The target is an SLH domain-containing protein from Edwardsiella.

Target sequence: MKAPSECVYGKIAGEAYRLARDGMPPTQAWDKAVVGKDKPCPQAAFLGLCEAGYLKNIPAGSYQKSDSKNARYATVAANYLLAHRIIANDVTPSALWKVALANEVNPPRTYNSQMHIVLTLWEAGVIQSPPR

Starting minibinder sequence: MKREELLKEVRKLKEKAVRSAKNADEVRKAYRKSKKILVEEGGMDEDDAIVILIAIFSIVFKKFGKKEELQ

Predicted starting complex, target first:
């Protein structure tokens, strides 16, 4: 099984992060990194982390127009990893997805790499507790 | 072999880690032993075991996680 950072959306998340860290607006950074593989769920997960301040060197803000369940799934997953960092390397995308969906009444039927994004950014060391 | 008995064994490993672990590696070792118990002896799905074990070990994971957060 490939590491999340070696999967398609892991690579996209890593590139989008670097572009946004270096000053590109996060939505533009995602659009540039995604190159024909864009899906709303992975995009909403990435931008949700940016908006909530979970990514080092990327200011919190409003980078997408609407709330998304996928933004919530990503922030729940990031908080879980932060709370349990000494074992976070054992957390798989499937386990993390179970955590992210634990309180959903009608969870999505399909998985769209949202946790690969979170785990790639975690592996890169750029996930932080939001300021304040 | 009953799941309840295996969970009692896992909780003993957690309590020993709470009392005696000196560093994150000792906590990880207790966690890995507990996962083997639930998965190999108990037949539990590995991802389910991960989620349950992090809940059981949470207090000791948080204790040693603060030290690594400072890097």
């Amino acid at each position: 099984m490939k590491a999340p950072s070696e999967c398609v959306y892991g690579k996209i998340a890593g590139e989008a992060y670097r572009l946004a860290r270096d000053g590109m607006p996060p939505t533009q950074a995602w659009d540039k990194a995604v190159v024909g593989k864009d899906k709303p769920c992975p995009q909403a997960a990435f931008l949700g982390l940016c908006e909530a301040g979970y990514l080092k060197n990327i200011p919190a803000g409003s980078y997408q127009k609407s709330d998304s369940k996928n933004a919530r799934y990503a922030t729940v997953a990031a908080n879980y990893l932060l709370a349990h960092r000494i074992i976070a390397n054992d957390v798989t995308p499937s386990a993390l997805w179970k955590v992210a969906l634990a309180n959903e009444v009608n969870p999505p039927r399909t998985y769209n790499s949202q946790m690969h994004i979170v785990l790639t950014l975690w592996e890169a060391g750029v996930i932080q507790s939001p300021p304040r | 072999m009953k799941r309840e008995e295996l969970l009692k064994e896992v909780r003993k490993l957690k309590e020993k880690a709470v009392r005696s672990a000196k560093n994150a590696d000792e906590v990880r070792k207790a966690y890995r032993k507990s996962k083997k118990i639930l998965v190999e002896e108990g037949g539990m799905d590995e991802d389910d075991a991960i989620v349950i074990l992090i809940a059981i070990f949470s207090i000791v994971f948080k204790k040693f996680g603060k030290k690594e957060e400072l890097q």

All structures and binding effects described here are computed predictions, and nothing has been measured.

Trial 1 makes two replacements in the binder, V51R and E69P. V51 rests on the target's A95 and V99, and E69 lies against its R85. Predicted affinity falls sharply, and no reliable bound arrangement emerges. A long, charged arginine probably suits the small nonpolar patch poorly, and proline may disturb the end of the helix, so either could be responsible. The starting sequence remains the working design.

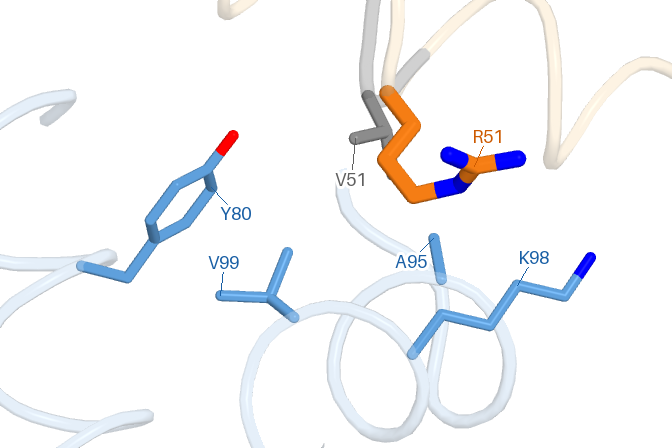
V51R beside target Y80, A95, K98 and V99, with the old side chain gray, the new one orange and target residues blue. Here and below, any dashes link polar atoms that lie close in one sampled model; the text goes by what most predictions agree on, which may be fewer bonds.

Trial 2 combines F61L and K63D in the binder's third helix. F61 sits against target H84, I86 and I87, while K63 has no lasting contact with the target. The pair is predicted to be advantageous, and both replacements enter the working design. L61 keeps the same partners, and binder K62 now reaches target H84, although binder E46 comes near the similarly charged target D90. The smaller leucine may let the helix settle better, but its effect cannot be separated from that of K63D.

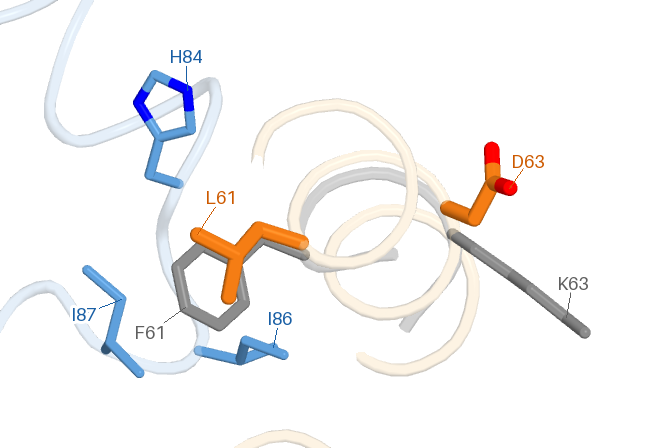
F61L and K63D, shown with target H84, I86 and I87.

Trial 3 tests R28L with K62S. R28, in the second helix, lies against target I86 and hydrogen bonds to its backbone, while K62 touches target A83 and H84. The variant is predicted to bind much more weakly, and its placement on the target becomes uncertain. Leucine has no side-chain hydrogen bond donor and serine lacks the reach of lysine, so both helices may lose support together.

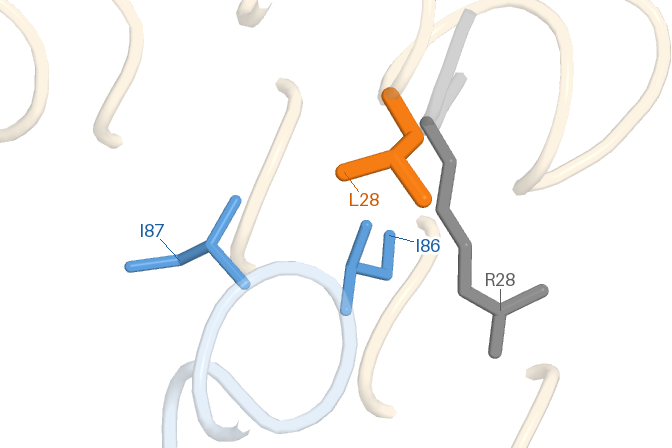
R28L next to target I86 and I87.

Trial 4 introduces I50M and E68I, near opposite ends of the third helix. I50 contacts target A95, and E68 leans on target I86. These replacements are predicted to be severely damaging. With no dependable model of the complex, the cause is unclear, though flexible methionine may fit against the alanine less neatly than branched isoleucine does.

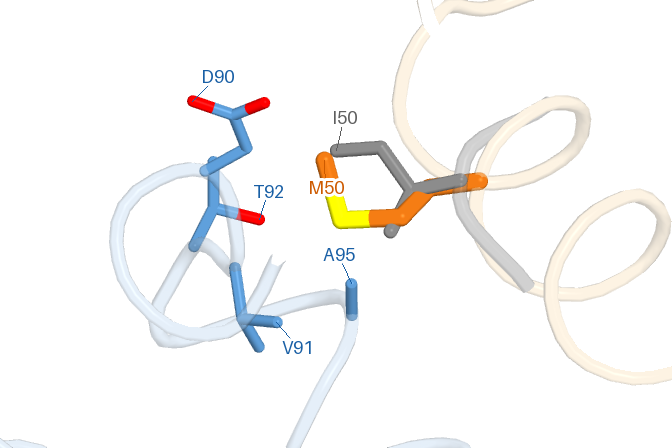
I50M among target D90, V91, T92 and A95.

Trial 5 makes R28S alone, replacing the arginine that covers target I86 and bonds to its backbone. There is a large fall in predicted affinity. S28 only grazes I86, binder E68 loses its own contact with that residue, and binder K62 leaves target H84. Serine is probably too small and polar to cover the isoleucine, and the loosening seems to spread to the neighboring helix.

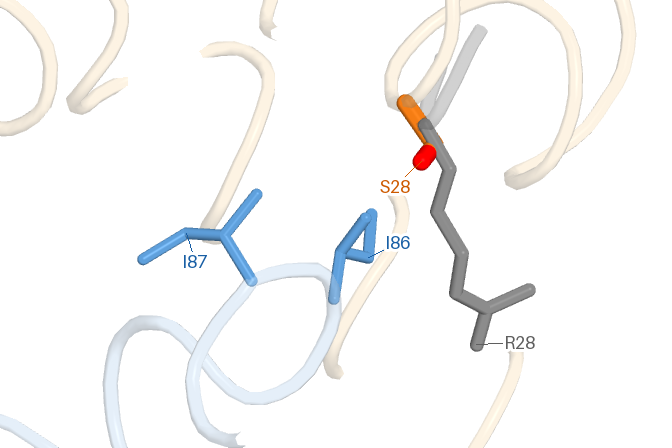
R28S with target I86 and I87.

Trial 6 pairs Y31N with D48E. Y31 lies on target I87 and D90 and hydrogen bonds to the latter, while D48 forms a salt bridge with target K98. Binding is predicted to be far weaker, with no well-defined position for the binder. Glutamate preserves the charge at 48, which makes the lost aromatic ring the likelier cause, although the longer acid could also matter.

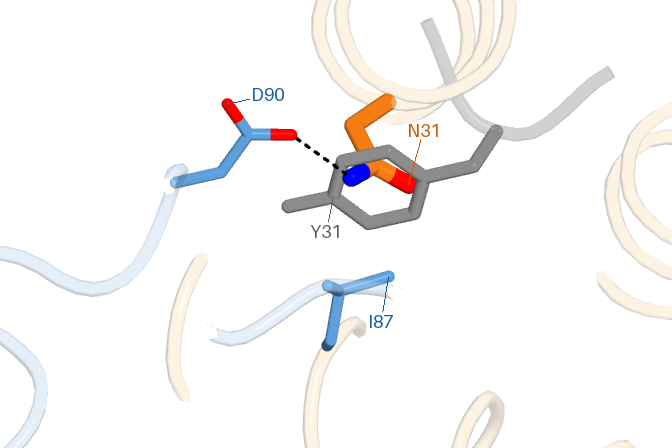
Y31N facing target I87 and D90.

Trial 7 exchanges one basic residue for another twice, with R28K and K62R. R28 holds target I86 through packing and a backbone hydrogen bond, and K62 meets target A83 and H84. Predicted affinity falls steeply. K28 still touches I86 but makes no hydrogen bond, and R62 merely brushes A83. Since both charges are conserved, the shape of at least one of these side chains appears to matter.

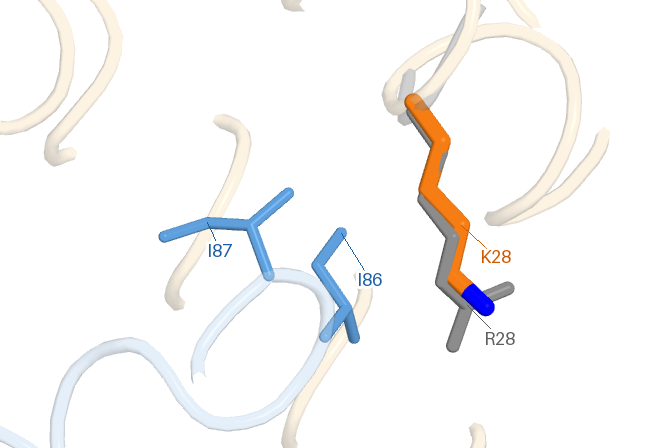
R28K alongside target I86 and I87.

Trial 8 places glutamine at two positions, through D48Q and I54Q. D48 pairs with target K98, and I54 nestles among target Y80, H84 and I87. The combination is predicted to be highly damaging and yields no trustworthy complex. A neutral amide cannot form the salt bridge, and burying a polar group among rings and an isoleucine is probably costly. The share of each replacement is unknown.

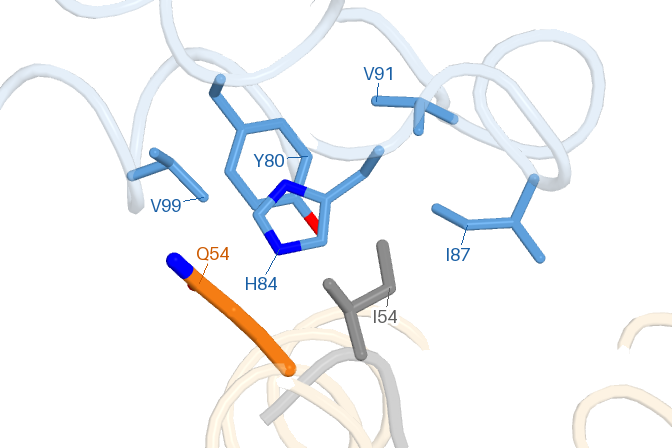
I54Q amid target Y80, H84, I87, V91 and V99.

Trial 9 consists of E68D, which shortens by one carbon the acid resting on target I86. This variant is predicted to bind far more weakly. D68 scarcely reaches I86, binder V51 comes away from target A95, and binder K62 loses target A83 and H84. The charge is the same, so the likely explanation is the shorter nonpolar stem, or the lower preference of aspartate for helices.

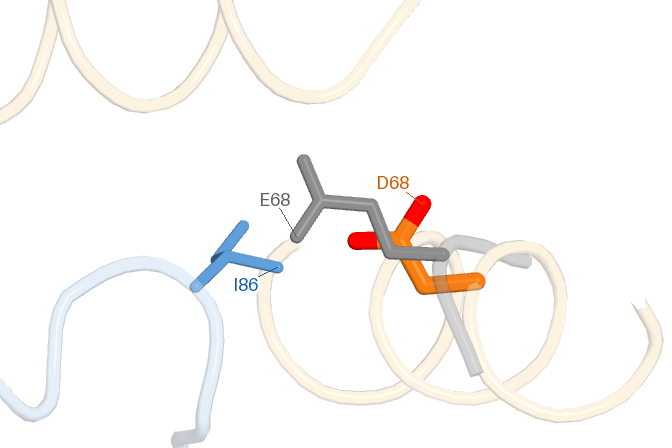
E68D near target I86.

Trial 10 enlarges two residues of the third helix with V51Y and S58Q. In the working design, V51 contacts target A95 and S58 lightly touches target H84. Predicted affinity falls a long way, and the binder cannot be placed with confidence. Either larger side chain might hold the helix off the target. Like the arginine in trial 1, tyrosine may be too bulky for position 51, though neither is tested alone.

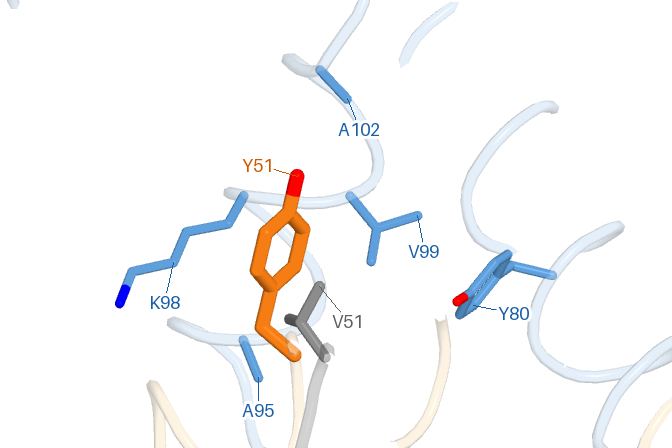
V51Y with target Y80, A95, K98, V99 and A102.

Trial 11 brings in A24H and G65Y. A24, in the second helix, touches target I86, while G65, in the third, makes glancing contact with target R85 and I86. The pair is predicted to be very damaging, and no convincing binding mode remains. These small residues plausibly leave room for the target's loop, which a ring at either position could crowd.

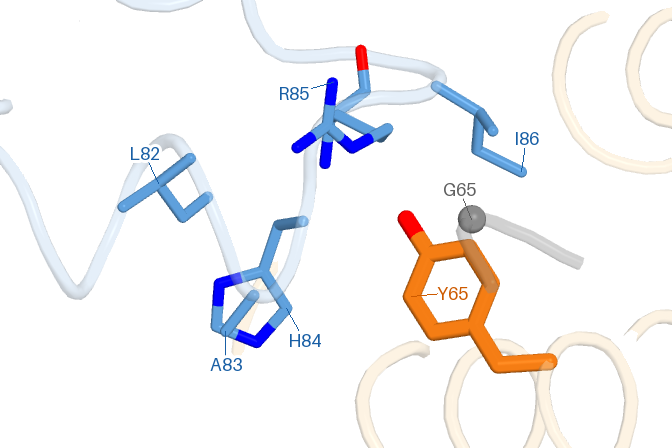
G65Y, overlaid on the earlier design's pose, with target L82, A83, H84, R85 and I86.

Trial 12 makes Y31F and D47N. Y31 covers target I87 and hydrogen bonds to target D90, while D47 bonds to target T92 and S94 and lies against S94 and A95. The replacements are predicted to be tolerated, with affinity about unchanged, and are not carried forward. F31 keeps I87 but loses D90, and N47 keeps the T92 bond, loses the S94 bond and touches target K98. Binder R32 takes over from K35 in pairing with D90, binder E46 no longer sits near that acid, and binder D45 loses its bridge to K98. Gains and losses may roughly cancel.

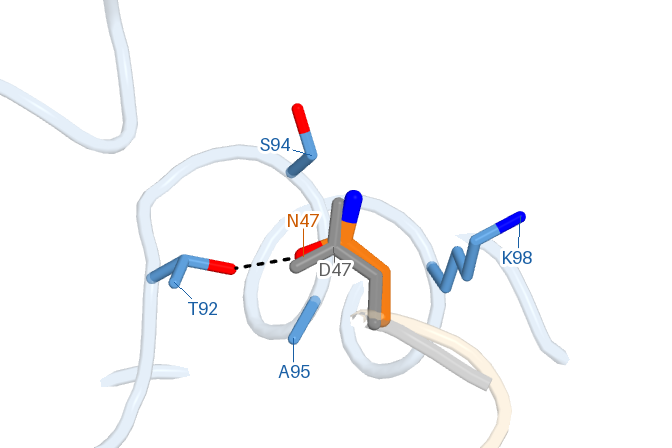
D47N beside target T92, S94, A95 and K98.

Trial 13 tests I59P, at a position in the third helix that makes no consistent contact with the target. Predicted affinity rises, and I59P joins F61L and K63D in the working design. P59 also stays out of the interface, but its neighbor S58 regains a hydrogen bond to target H84 that the starting design has. Proline often bends a helix, and here it may turn the serine toward the histidine.

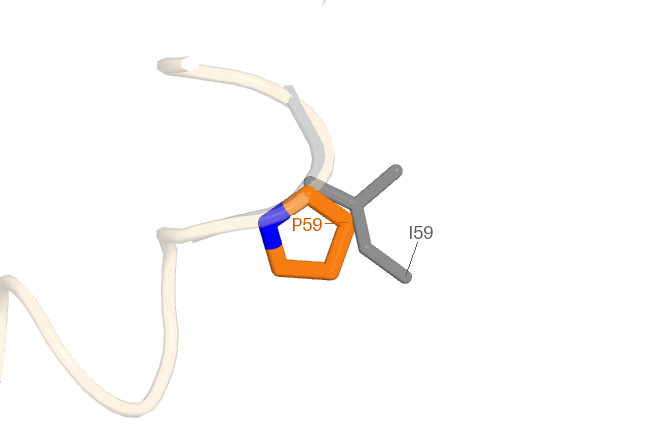
I59P, with no target residue close enough to be drawn.

Trial 14 applies L61M to the leucine lying against target H84, I86 and I87. The variant is predicted to bind more weakly. M61 keeps both isoleucines but loses H84, and binder A24 and V27 part from I86. Binder D47, I54 and S58 gain packing on target K98, A88 and H84, respectively, apparently without making up the loss. The longer methionine may shift how the two helices enclose the target's loop.

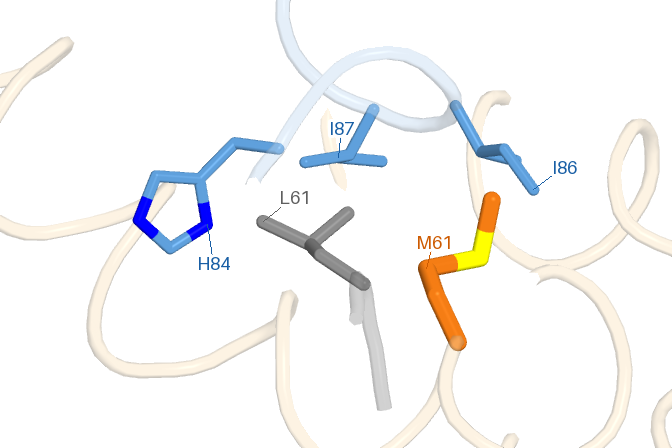
L61M next to target H84, I86 and I87.

Trial 15 restores phenylalanine through L61F and adds K62Q. L61 contacts target H84, I86 and I87, and K62 spans target A83 and H84. Together the replacements are predicted to be damaging. F61 has the same partners as leucine, whereas Q62 retains only A83. The result fits a preference for leucine at 61, but the lost lysine contact with H84 could explain it equally well.

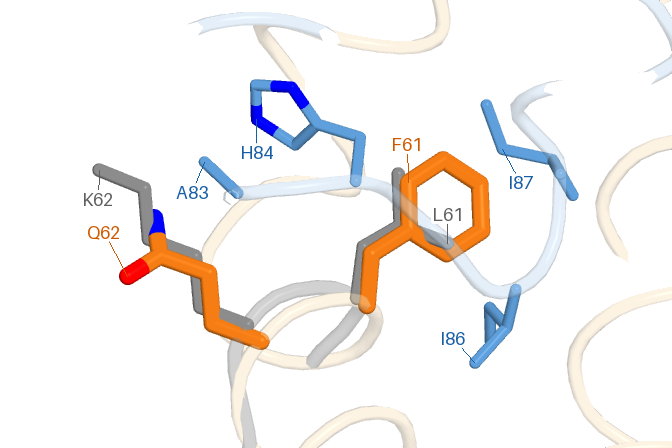
L61F and K62Q with target A83, H84, I86 and I87.

Trial 16 combines K35D and D47L. K35 forms a salt bridge with target D90, and D47 hydrogen bonds to target T92 and S94. Predicted affinity falls drastically, leaving the bound geometry unresolved. Aspartate at 35 would turn attraction into repulsion, and the leucine side chain cannot accept hydrogen bonds from the target's hydroxyl groups. Unlike trial 12, this pair probably leaves neither polar site with a suitable partner.

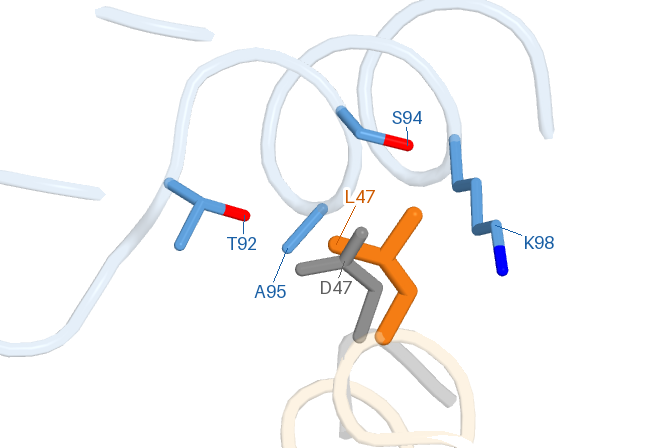
D47L, overlaid on the earlier design's pose, with target T92, S94, A95 and K98.

Trial 17 makes R28V and E69Q. R28 still covers target I86 and bonds to its backbone, and E69 rests against target R85. Predicted affinity is essentially level, and the working design stays as it is. V28 gives up the hydrogen bond but touches both I86 and I87 of the target, while Q69 keeps R85. Nonpolar packing may therefore stand in for the bond, something serine could not offer. The leucine and lysine tried at 28 each come with a replacement of K62, which may account for their different outcomes.

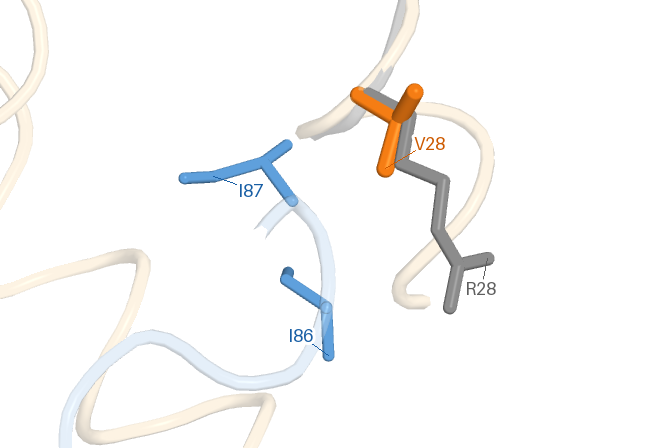
R28V beside target I86 and I87.

Trial 18 introduces G65A and K66R. G65 sits just within reach of target R85 and I86, and K66 has no regular partner on the target. The variant is predicted to bind much more weakly. A65 now presses on I86, but binder V27 loses that residue and binder I50 loses target A95. Binder E46 also moves away from target D90. Even an added methyl group may displace the binder, although a contribution from K66R cannot be excluded.

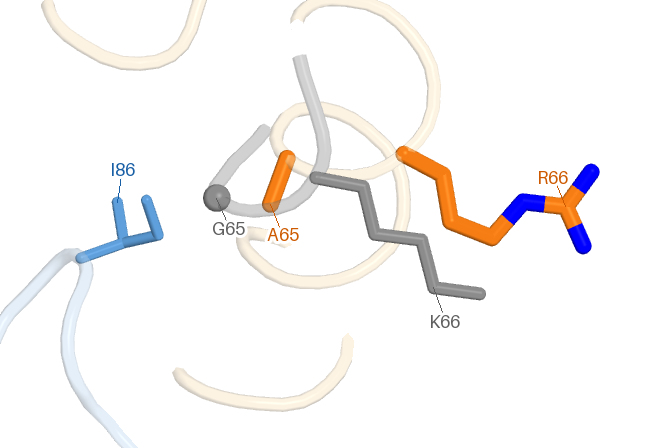
G65A and K66R with target I86, the old binder overlaid on the new pose.

Trial 19 pairs D48I with S58G. D48 makes its salt bridge to target K98, and S58 hydrogen bonds to target H84. The effect is predicted to be strongly damaging, and no credible docked structure results. Neither new residue can supply the former polar interaction, and glycine next to P59 may also loosen the helix.

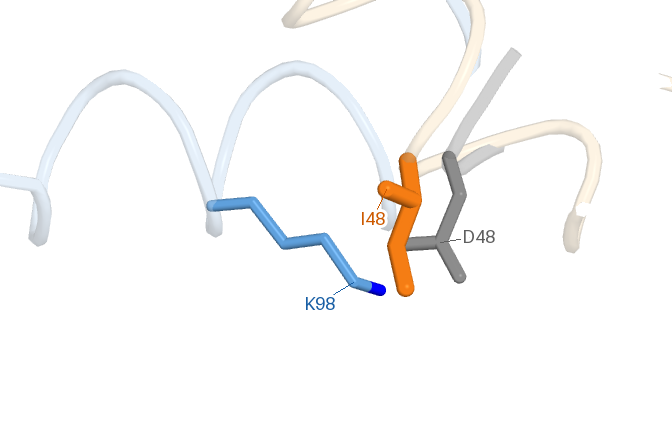
D48I near target K98.

The best design overall is the working design from trial 13, which carries F61L, K63D and I59P. It is predicted to bind far more tightly than the starting design, and its interface is modelled with confidence.

Final sequence: MKREELLKEVRKLKEKAVRSAKNADEVRKAYRKSKKILVEEGGMDEDDAIVILIAIFSPVLKDFGKKEELQ

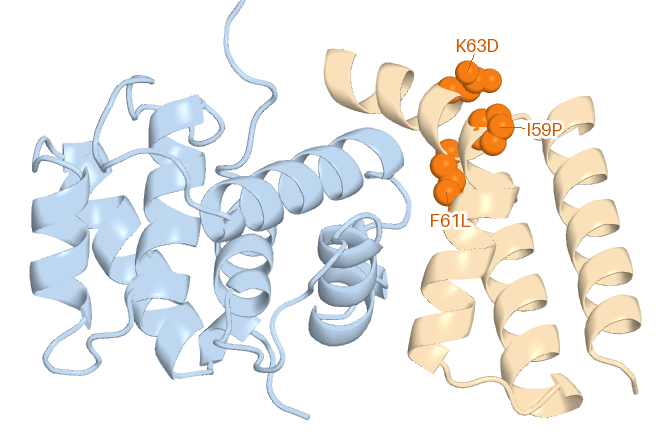
The final complex, with the target pale blue, the binder pale orange and the side chains that differ from the start as orange spheres.

The predictions favor a binder that fits closely around the target's H84, I86 and I87. On the binder, this means nonpolar side chains at V27, I54 and 61, where leucine does better than methionine, and an aromatic ring at 31, whose hydroxyl appears dispensable. Position 28 needs to cover target I86, as arginine or valine does, while 24 and 65 seem best kept small. Binder S58 and K62 engage target H84, the serine apparently helped by proline at 59. Glutamate is favored over aspartate at 68, although it has no steady target contact in the final model.

Along the rest of the site, the predictions favor the compact, branched I50 and V51 against target A95, and a hydrogen bond partner at 47 for target T92 and S94. They also favor complementary charges, with a basic residue facing target D90 and an acid at 48 facing target K98. The changes to avoid are added bulk at 24, 51 or 65, a polar group at 54, shortening to serine at 28 or aspartate at 68, replacement of K62, and removal of polar contacts with nothing to compensate. Many of these preferences rest on paired replacements, so they are firmest at 28, 59, 61 and 68, where a replacement is tested alone.